# Modelled Nanobody Interfaces with a DUF6894 Protein

The target was a DUF6894 domain-containing protein from Bradyrhizobium: MPRYFFHVTHKRRELDREGYELPDEHAAWKEATVTAGQILQGLHGKLTPDREWRIEVVDESRNTLYVLRINAEKRT

The starting nanobody, numbered sequentially along its chain, was: QLQLVESGGGLVQAGGSMRLSCAASRNIPFYYWGWHRQAPGKQRELVAKILGGLQLYADSVKGRFTISRDNTKNTVYLQMNSLKVEDTAVYYCAAVNTDDLPRYWGQGTQVTVSS

The two are predicted to dock like this:
């Protein structure tokens, strides 16, 4: 089963060194969206307006397959 | 000050089972949990980790250990079945929350498997 790596970045990068076995890229993207949902729920409105959250999905060959970015912007 | 507190360790016979728990001292969400262990004279090694809905296990524990979490209690568990003497170690939990804080580590709980 292929392995995919989920790197999470906000103010610092949390590197996924071991990865996770998943059947294909679409399964990896689905799990990235689940992780993003958990992050948003956990923030409870504390999302930092000037800095993005980023989830990178990387395969065994070090190809970045997906980048999910979450930004907030305060408008005056 | 956030603390992770492990519990459930102790002495068990080979072939037995044990469940470890790790709870955060504050009710804040974590998107990542991990269990690590360190045997005497060895380096700390990953045992299991959870990200979103994904679990990963070290090859040495696959099929015997199960990581799970209860988000309503800010708690992660490690169910250890078919324990072996080589599973003897201090077990540490780790977590990363949604804030800007670094990875948190527990103080560890001793697991001793006797033959």
């Amino acid at each position: 089963m292929p392995r995919y790596f989920f790197h999470v970045t906000h103010k610092r990068r949390e590197l996924d060194r071991e990865g996770y076995e998943l059947p294909d890229e679409h399964a990896a993207w689905k799990e990235a969206t689940v992780t993003a949902g958990q992050i948003l729920q956990g923030l409870h409105g504390k999302l930092t307006p000037d800095r993005e959250w980023r989830i990178e999905v990387v395969d065994e060959s070090r190809n970045t397959l997906y980048v999910l970015r979450i930004n907030a912007e305060k408008r005056t | 000050q956030l603390q992770l507190v492990e519990s459930g360790g102790g002495l068990v016979q080979a072939g037995g089972s044990m469940r470890l728990s790790c709870a955060a001292s504050r009710n804040i969400p974590f998107y990542y949990w991990g269990w690590h262990r360190q045997a005497p004279g060895k380096q700390r090694e990953l045992v299991a980790k959870i990200l979103g809905g994904l679990q990963l296990y070290a090859d040495s524990v696959k099929g015997r250990f199960t990581i799970s979490r209860d988000n309503t209690k800010n708690t992660v568990y490690l169910q250890m079945n078919s324990l072996k003497v080589e599973d003897t170690a201090v077990y540490y939990c780790a977590a990363v929350n949604t804030d800007d804080l670094p990875r948190y580590w527990g103080q560890g709980t001793q697991v001793t498997v006797s033959s």

All structures and binding outcomes were computed predictions rather than measurements.

## Candidate 1

The first replacement was T to Y at position 98, in CDR3, where threonine rested against target I39, G42, L43 and W53. Taken on its own, it appeared roughly neutral for predicted binding, and the starting design remained the reference. Y98 gained a backbone hydrogen bond to target H10 but lost W53, changes that may have offset each other.

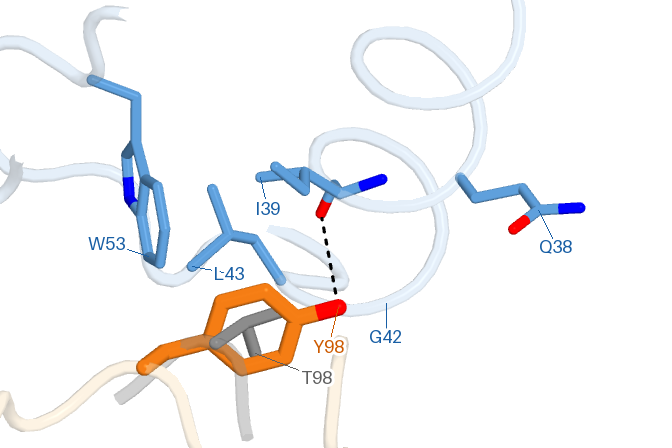
T to Y at position 98 (old side chain gray, new orange), with target Q38, I39, G42, L43 and W53 in blue. Throughout, dashed lines are the polar contacts of just the one model drawn; only those that persist from model to model count as bonds in the text.

## Candidate 2

This candidate combined Y to F at position 31, Y to R at 32, L to V at 51 and G to M at 52. Y31 had contacted target V8, I39 and W53, and L51 target F6, Y20 and T35; the others made only glancing contact. According to the prediction, it bound far worse than the reference. No reliable pose emerged to explain why.

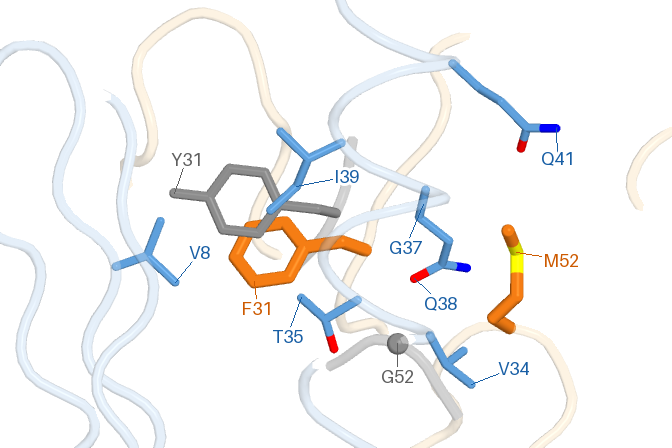
Y to F at position 31 and G to M at 52, with target V8, T35 and I39.

## Candidate 3

K to V at position 49 removed a CDR2 lysine that formed salt bridges with target D16 and E18 and lay against Y20. With this replacement, predicted binding was far looser. The pose was uncertain, but a short, uncharged valine presumably left that acidic loop without its partner.

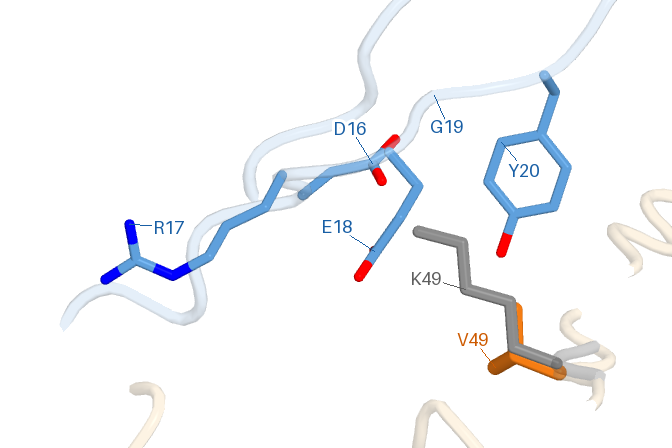
K to V at position 49, overlaid on the reference pose beside target D16, E18 and Y20.

## Candidate 4

T to V at position 98, beside target I39 and W53, was paired with R to N at 103, where arginine formed a salt bridge with target E14. Taken together, they appeared to disfavor predicted binding. Losing the charge pair may have mattered, although the pose was unreliable and neither replacement was isolated.

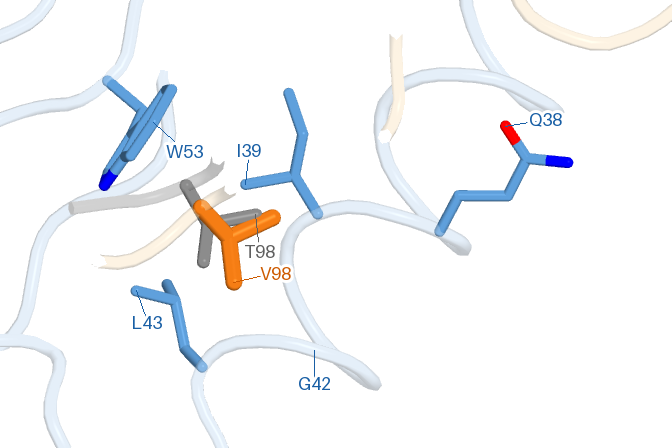
T to V at position 98, with target I39, G42, L43 and W53.

## Candidate 5

G to A at position 52 and P to E at 102 altered marginal contacts: glycine grazed target V34, T35 and Q38, and proline target R12. The candidate was predicted to bind better and became the reference.

Both new residues remained peripheral, suggesting an indirect effect through loop positioning. Binder D99 gained a salt bridge with target K46, L101 reached target I39, and Y31 took over from L51 against target T35.

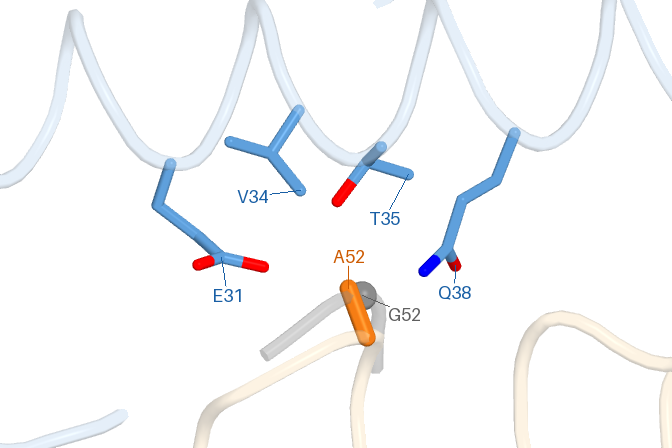
G to A at position 52, with target E31, V34, T35 and Q38.

## Candidate 6

Next came K to L at position 49, V to R at 96 and D to R at 99. The old residues had engaged target D16 and E18, E14, and K46, respectively. For this combination, modelled binding was much looser. No dependable pose was found, but leucine could not pair with the target's acids, and R99 might have repelled target K46.

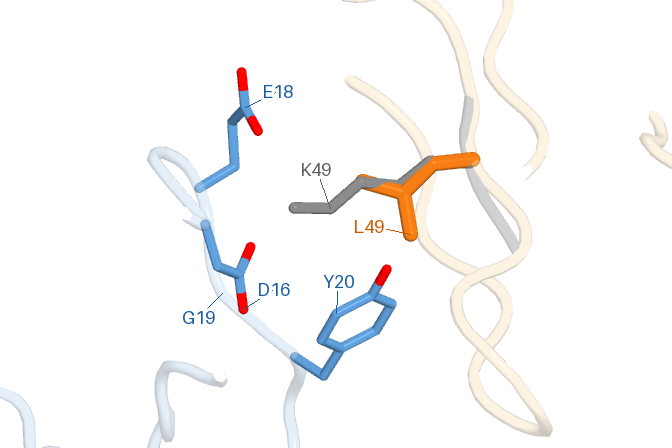
K to L at position 49, overlaid on the reference pose beside target D16 and E18.

## Candidate 7

The replacements were P to L at position 29, L to F at 51, L to Y at 54 and D to Y at 100. Both leucines had covered target F6 and Y20, while P29 and D100 skirted the target. Collectively, the changes appeared to strongly disfavor predicted binding. Rigid rings may have crowded the aromatic patch, though the pose was too uncertain to tell.

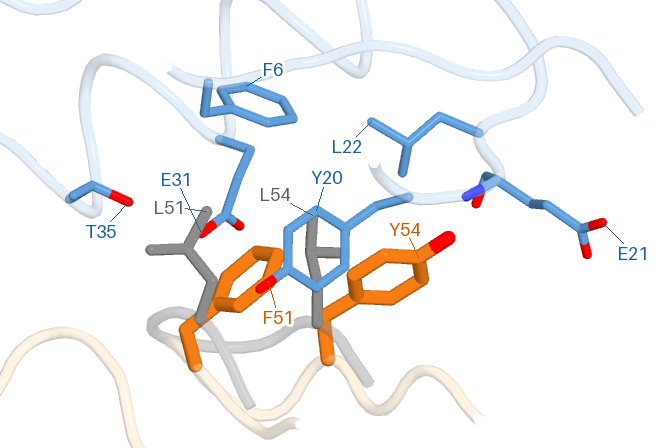
L to F at position 51 and L to Y at 54, overlaid on the reference pose beside target F6 and Y20.

## Candidate 8

This candidate carried K to R at position 49, A to Y at 52, D to N at 100 and L to T at 101. K49 had held the target's acidic loop and L101 contacted target H10, I39 and W53; the others were peripheral. The prediction placed its binding far below the reference. Keeping a positive charge at 49 was evidently insufficient here, but without a trustworthy pose the cause remained open.

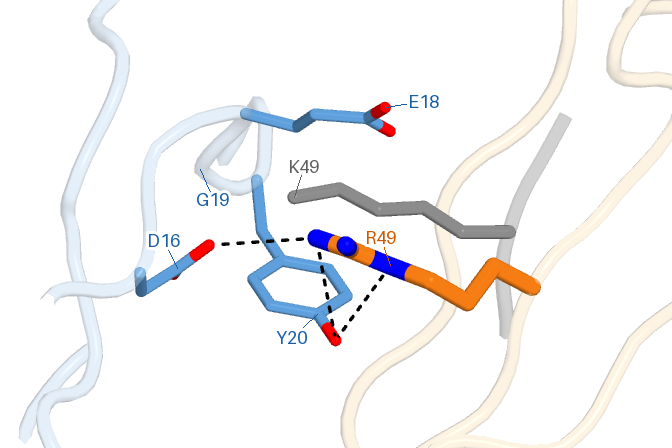
K to R at position 49, with target D16, E18 and Y20.

## Candidate 9

K to Y at position 49 accompanied L to S at 51, G to N at 53 and T to S at 98. These positions had faced the target's acidic loop, aromatic patch, E31 (lightly) and I39, respectively. Here, expected binding was far weaker. The complex could not be modelled reliably; lost charge and reduced hydrophobic surface were both plausible causes.

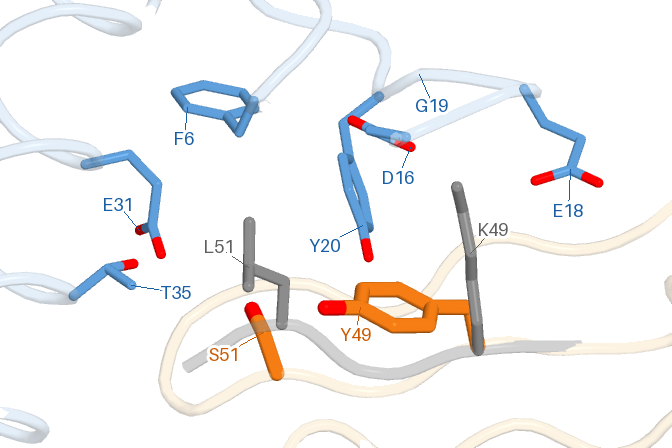
K to Y at position 49 and L to S at 51, overlaid on the reference pose beside target F6, D16, E18 and Y20.

## Candidate 10

T to M at position 98 lengthened a side chain touching target I39 and G42. By itself, it appeared to disfavor predicted binding. Methionine kept those contacts, but binder Y31, L101 and R103 lost packing against target T35, I39 and E14, respectively. Accommodating it may have shifted the neighboring loops.

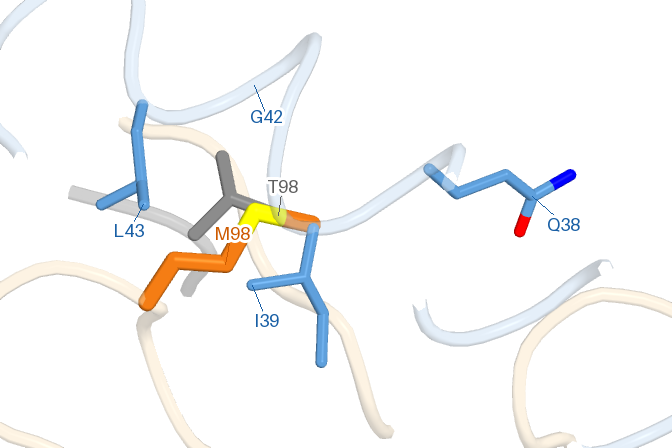
T to M at position 98, with target Q38, I39, G42 and L43.

## Candidate 11

This candidate joined A to M at position 52, L to Y at 54, L to P at 56 and E to D at 102. L54 had contacted target F6, Y20, L22 and E31, and L56 target E18 and Y20; the others scarcely touched. According to the prediction, it bound far worse than the reference. Proline could have distorted CDR2, but the unresolved pose singled out no replacement.

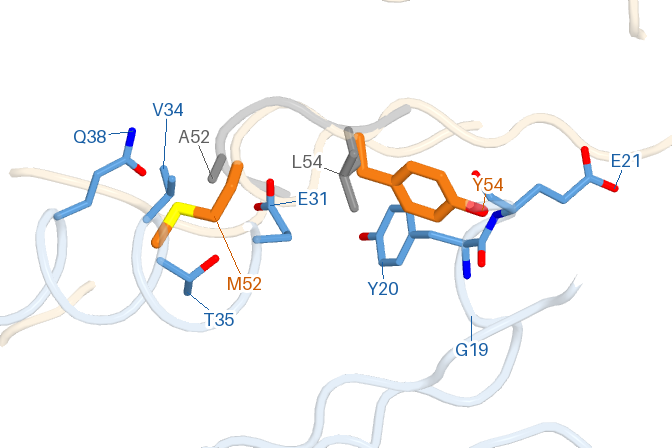
L to Y at position 54 and A to M at 52, overlaid on the reference pose beside target Y20, E31 and V34.

## Candidate 12

L to M at position 54 changed the residue nestled among target F6, Y20, L22 and E31. With this replacement, predicted binding was tighter, and it was carried forward. Methionine preserved those contacts, while binder A52 settled against target V34. The flexible, unbranched chain probably let CDR2 fit the target helix more closely.

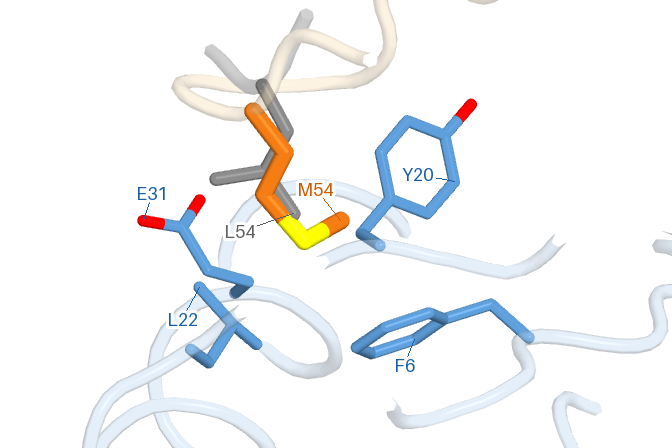
L to M at position 54, with target F6, Y20, L22 and E31.

## Candidate 13

L to R at position 51 altered a contact with target F6 and Y20. In isolation, it appeared to disfavor predicted binding. Arginine retained that packing and hydrogen-bonded to target T35 and the F6 backbone, while CDR3 contacts shifted and binder E102 lost a salt bridge with target R12. The new bonds may not have repaid the cost of placing a charge in hydrophobic surroundings.

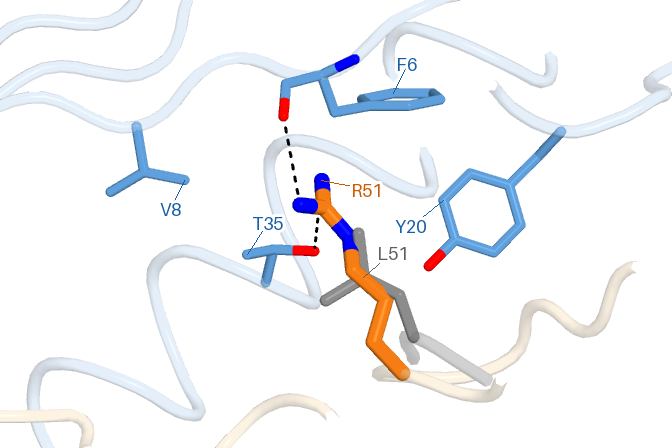
L to R at position 51, with target F6, V8, Y20 and T35.

## Candidate 14

The replacements were Y to L at position 31, L to M at 51, G to T at 53 and T to I at 98. Y31 and T98 had both touched target I39, L51 the aromatic patch, and G53 target E31 through a backbone hydrogen bond. The candidate was predicted to bind better and became the reference.

L31 kept target V8 and I39 but released T35, which M51 reached. T53 added a hydrogen bond to target E31, and I98 exchanged target G42 for L43 and W53. Binder Y32 also hydrogen-bonded to target E14. Better hydrophobic fit probably contributed, although no replacement could be credited individually.

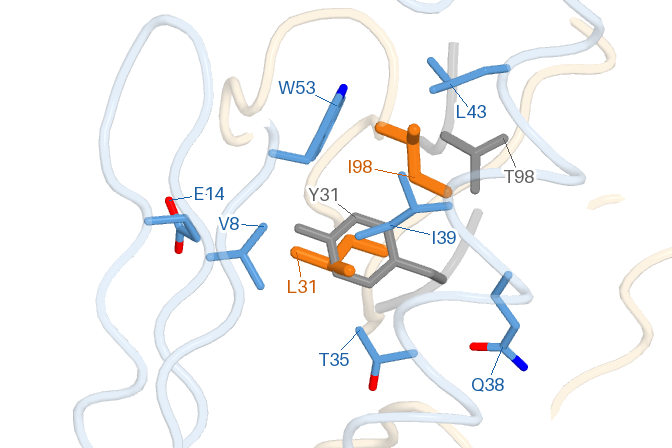
Y to L at position 31 and T to I at 98, with target V8, I39, L43 and W53.

## Candidate 15

M to N at position 51 came with A to M at 52, L to V at 56 and D to R at 100. M51 had contacted target F6, Y20 and T35, A52 target V34, and L56 target E18 and Y20; D100 grazed target R12. For this set, modelled binding was looser. N51 only brushed target Y20, V56 lost target E18, and M52 lay against target Q38. Thinner packing around the aromatic patch was a likely cause.

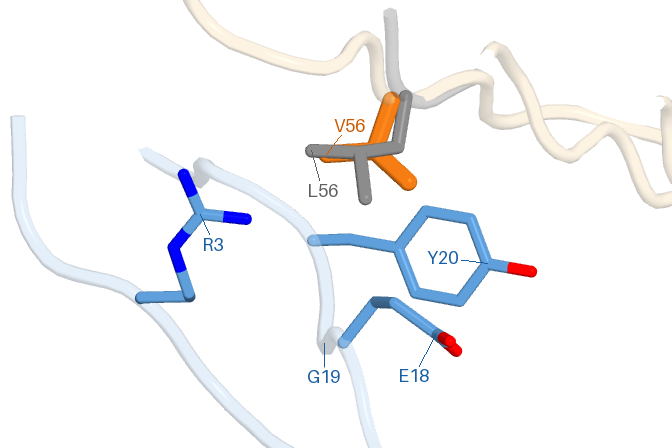
L to V at position 56, with target R3, E18, G19 and Y20.

## Candidate 16

This candidate combined P to D at position 29, Y to I at 32 and L to Y at 56. The old residues had contacted target G42, E14, and E18 with Y20, respectively. Taken together, the replacements appeared to favor predicted binding and were retained.

D29 added a hydrogen bond to target H44, I32 touched target E14 without the former hydrogen bond, and Y56 kept leucine's partners. Binder I98 regained target G42 but lost W53. The new polar contact or the broader ring at 56 may have helped.

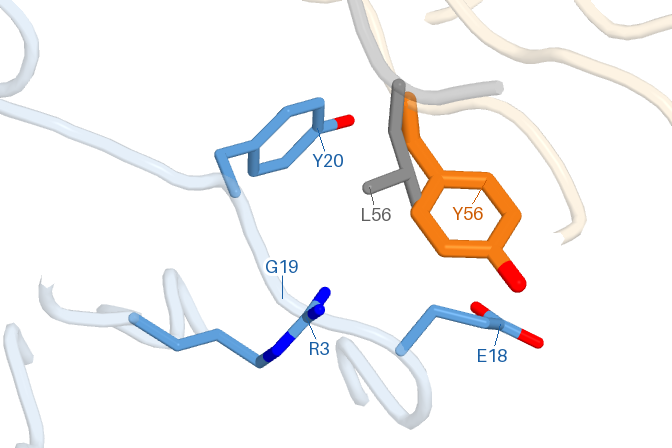
L to Y at position 56, with target R3, E18, G19 and Y20.

## The resulting design

Candidate 16 was the best overall, with a confidently modelled interface and predicted binding far better than the starting design's: QLQLVESGGGLVQAGGSMRLSCAASRNIDFLIWGWHRQAPGKQRELVAKIMATMQYYADSVKGRFTISRDNTKNTVYLQMNSLKVEDTAVYYCAAVNIDDLERYWGQGTQVTVSS

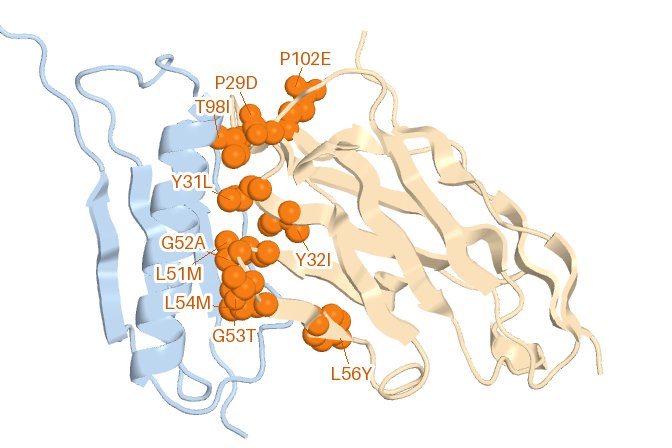
The final complex, with the target pale blue, the binder pale orange and side chains differing from the start as orange spheres.

## What the predictions favored

The predictions favored hydrophobic packing bordered by complementary charges. In CDR2, flexible methionines at 51 and 54 suited target F6 and Y20, flanked by a small A52, a hydrogen-bonding T53 and an aromatic Y56. Aliphatic L31, I98 and L101 covered target V8, I39, L43 and W53.

Around this core, binder K49 paired with target D16 and E18, R103 with target E14, and D99 with target K46, while D29 hydrogen-bonded to target H44.

Single replacements argued against valine at 49, arginine at 51 and methionine at 98. Combined replacements suggested, less directly, avoiding any other substitute for K49, the loss of the charges at 99 or 103, small polar residues at 51, bulky residues at 52 and tyrosine at 54.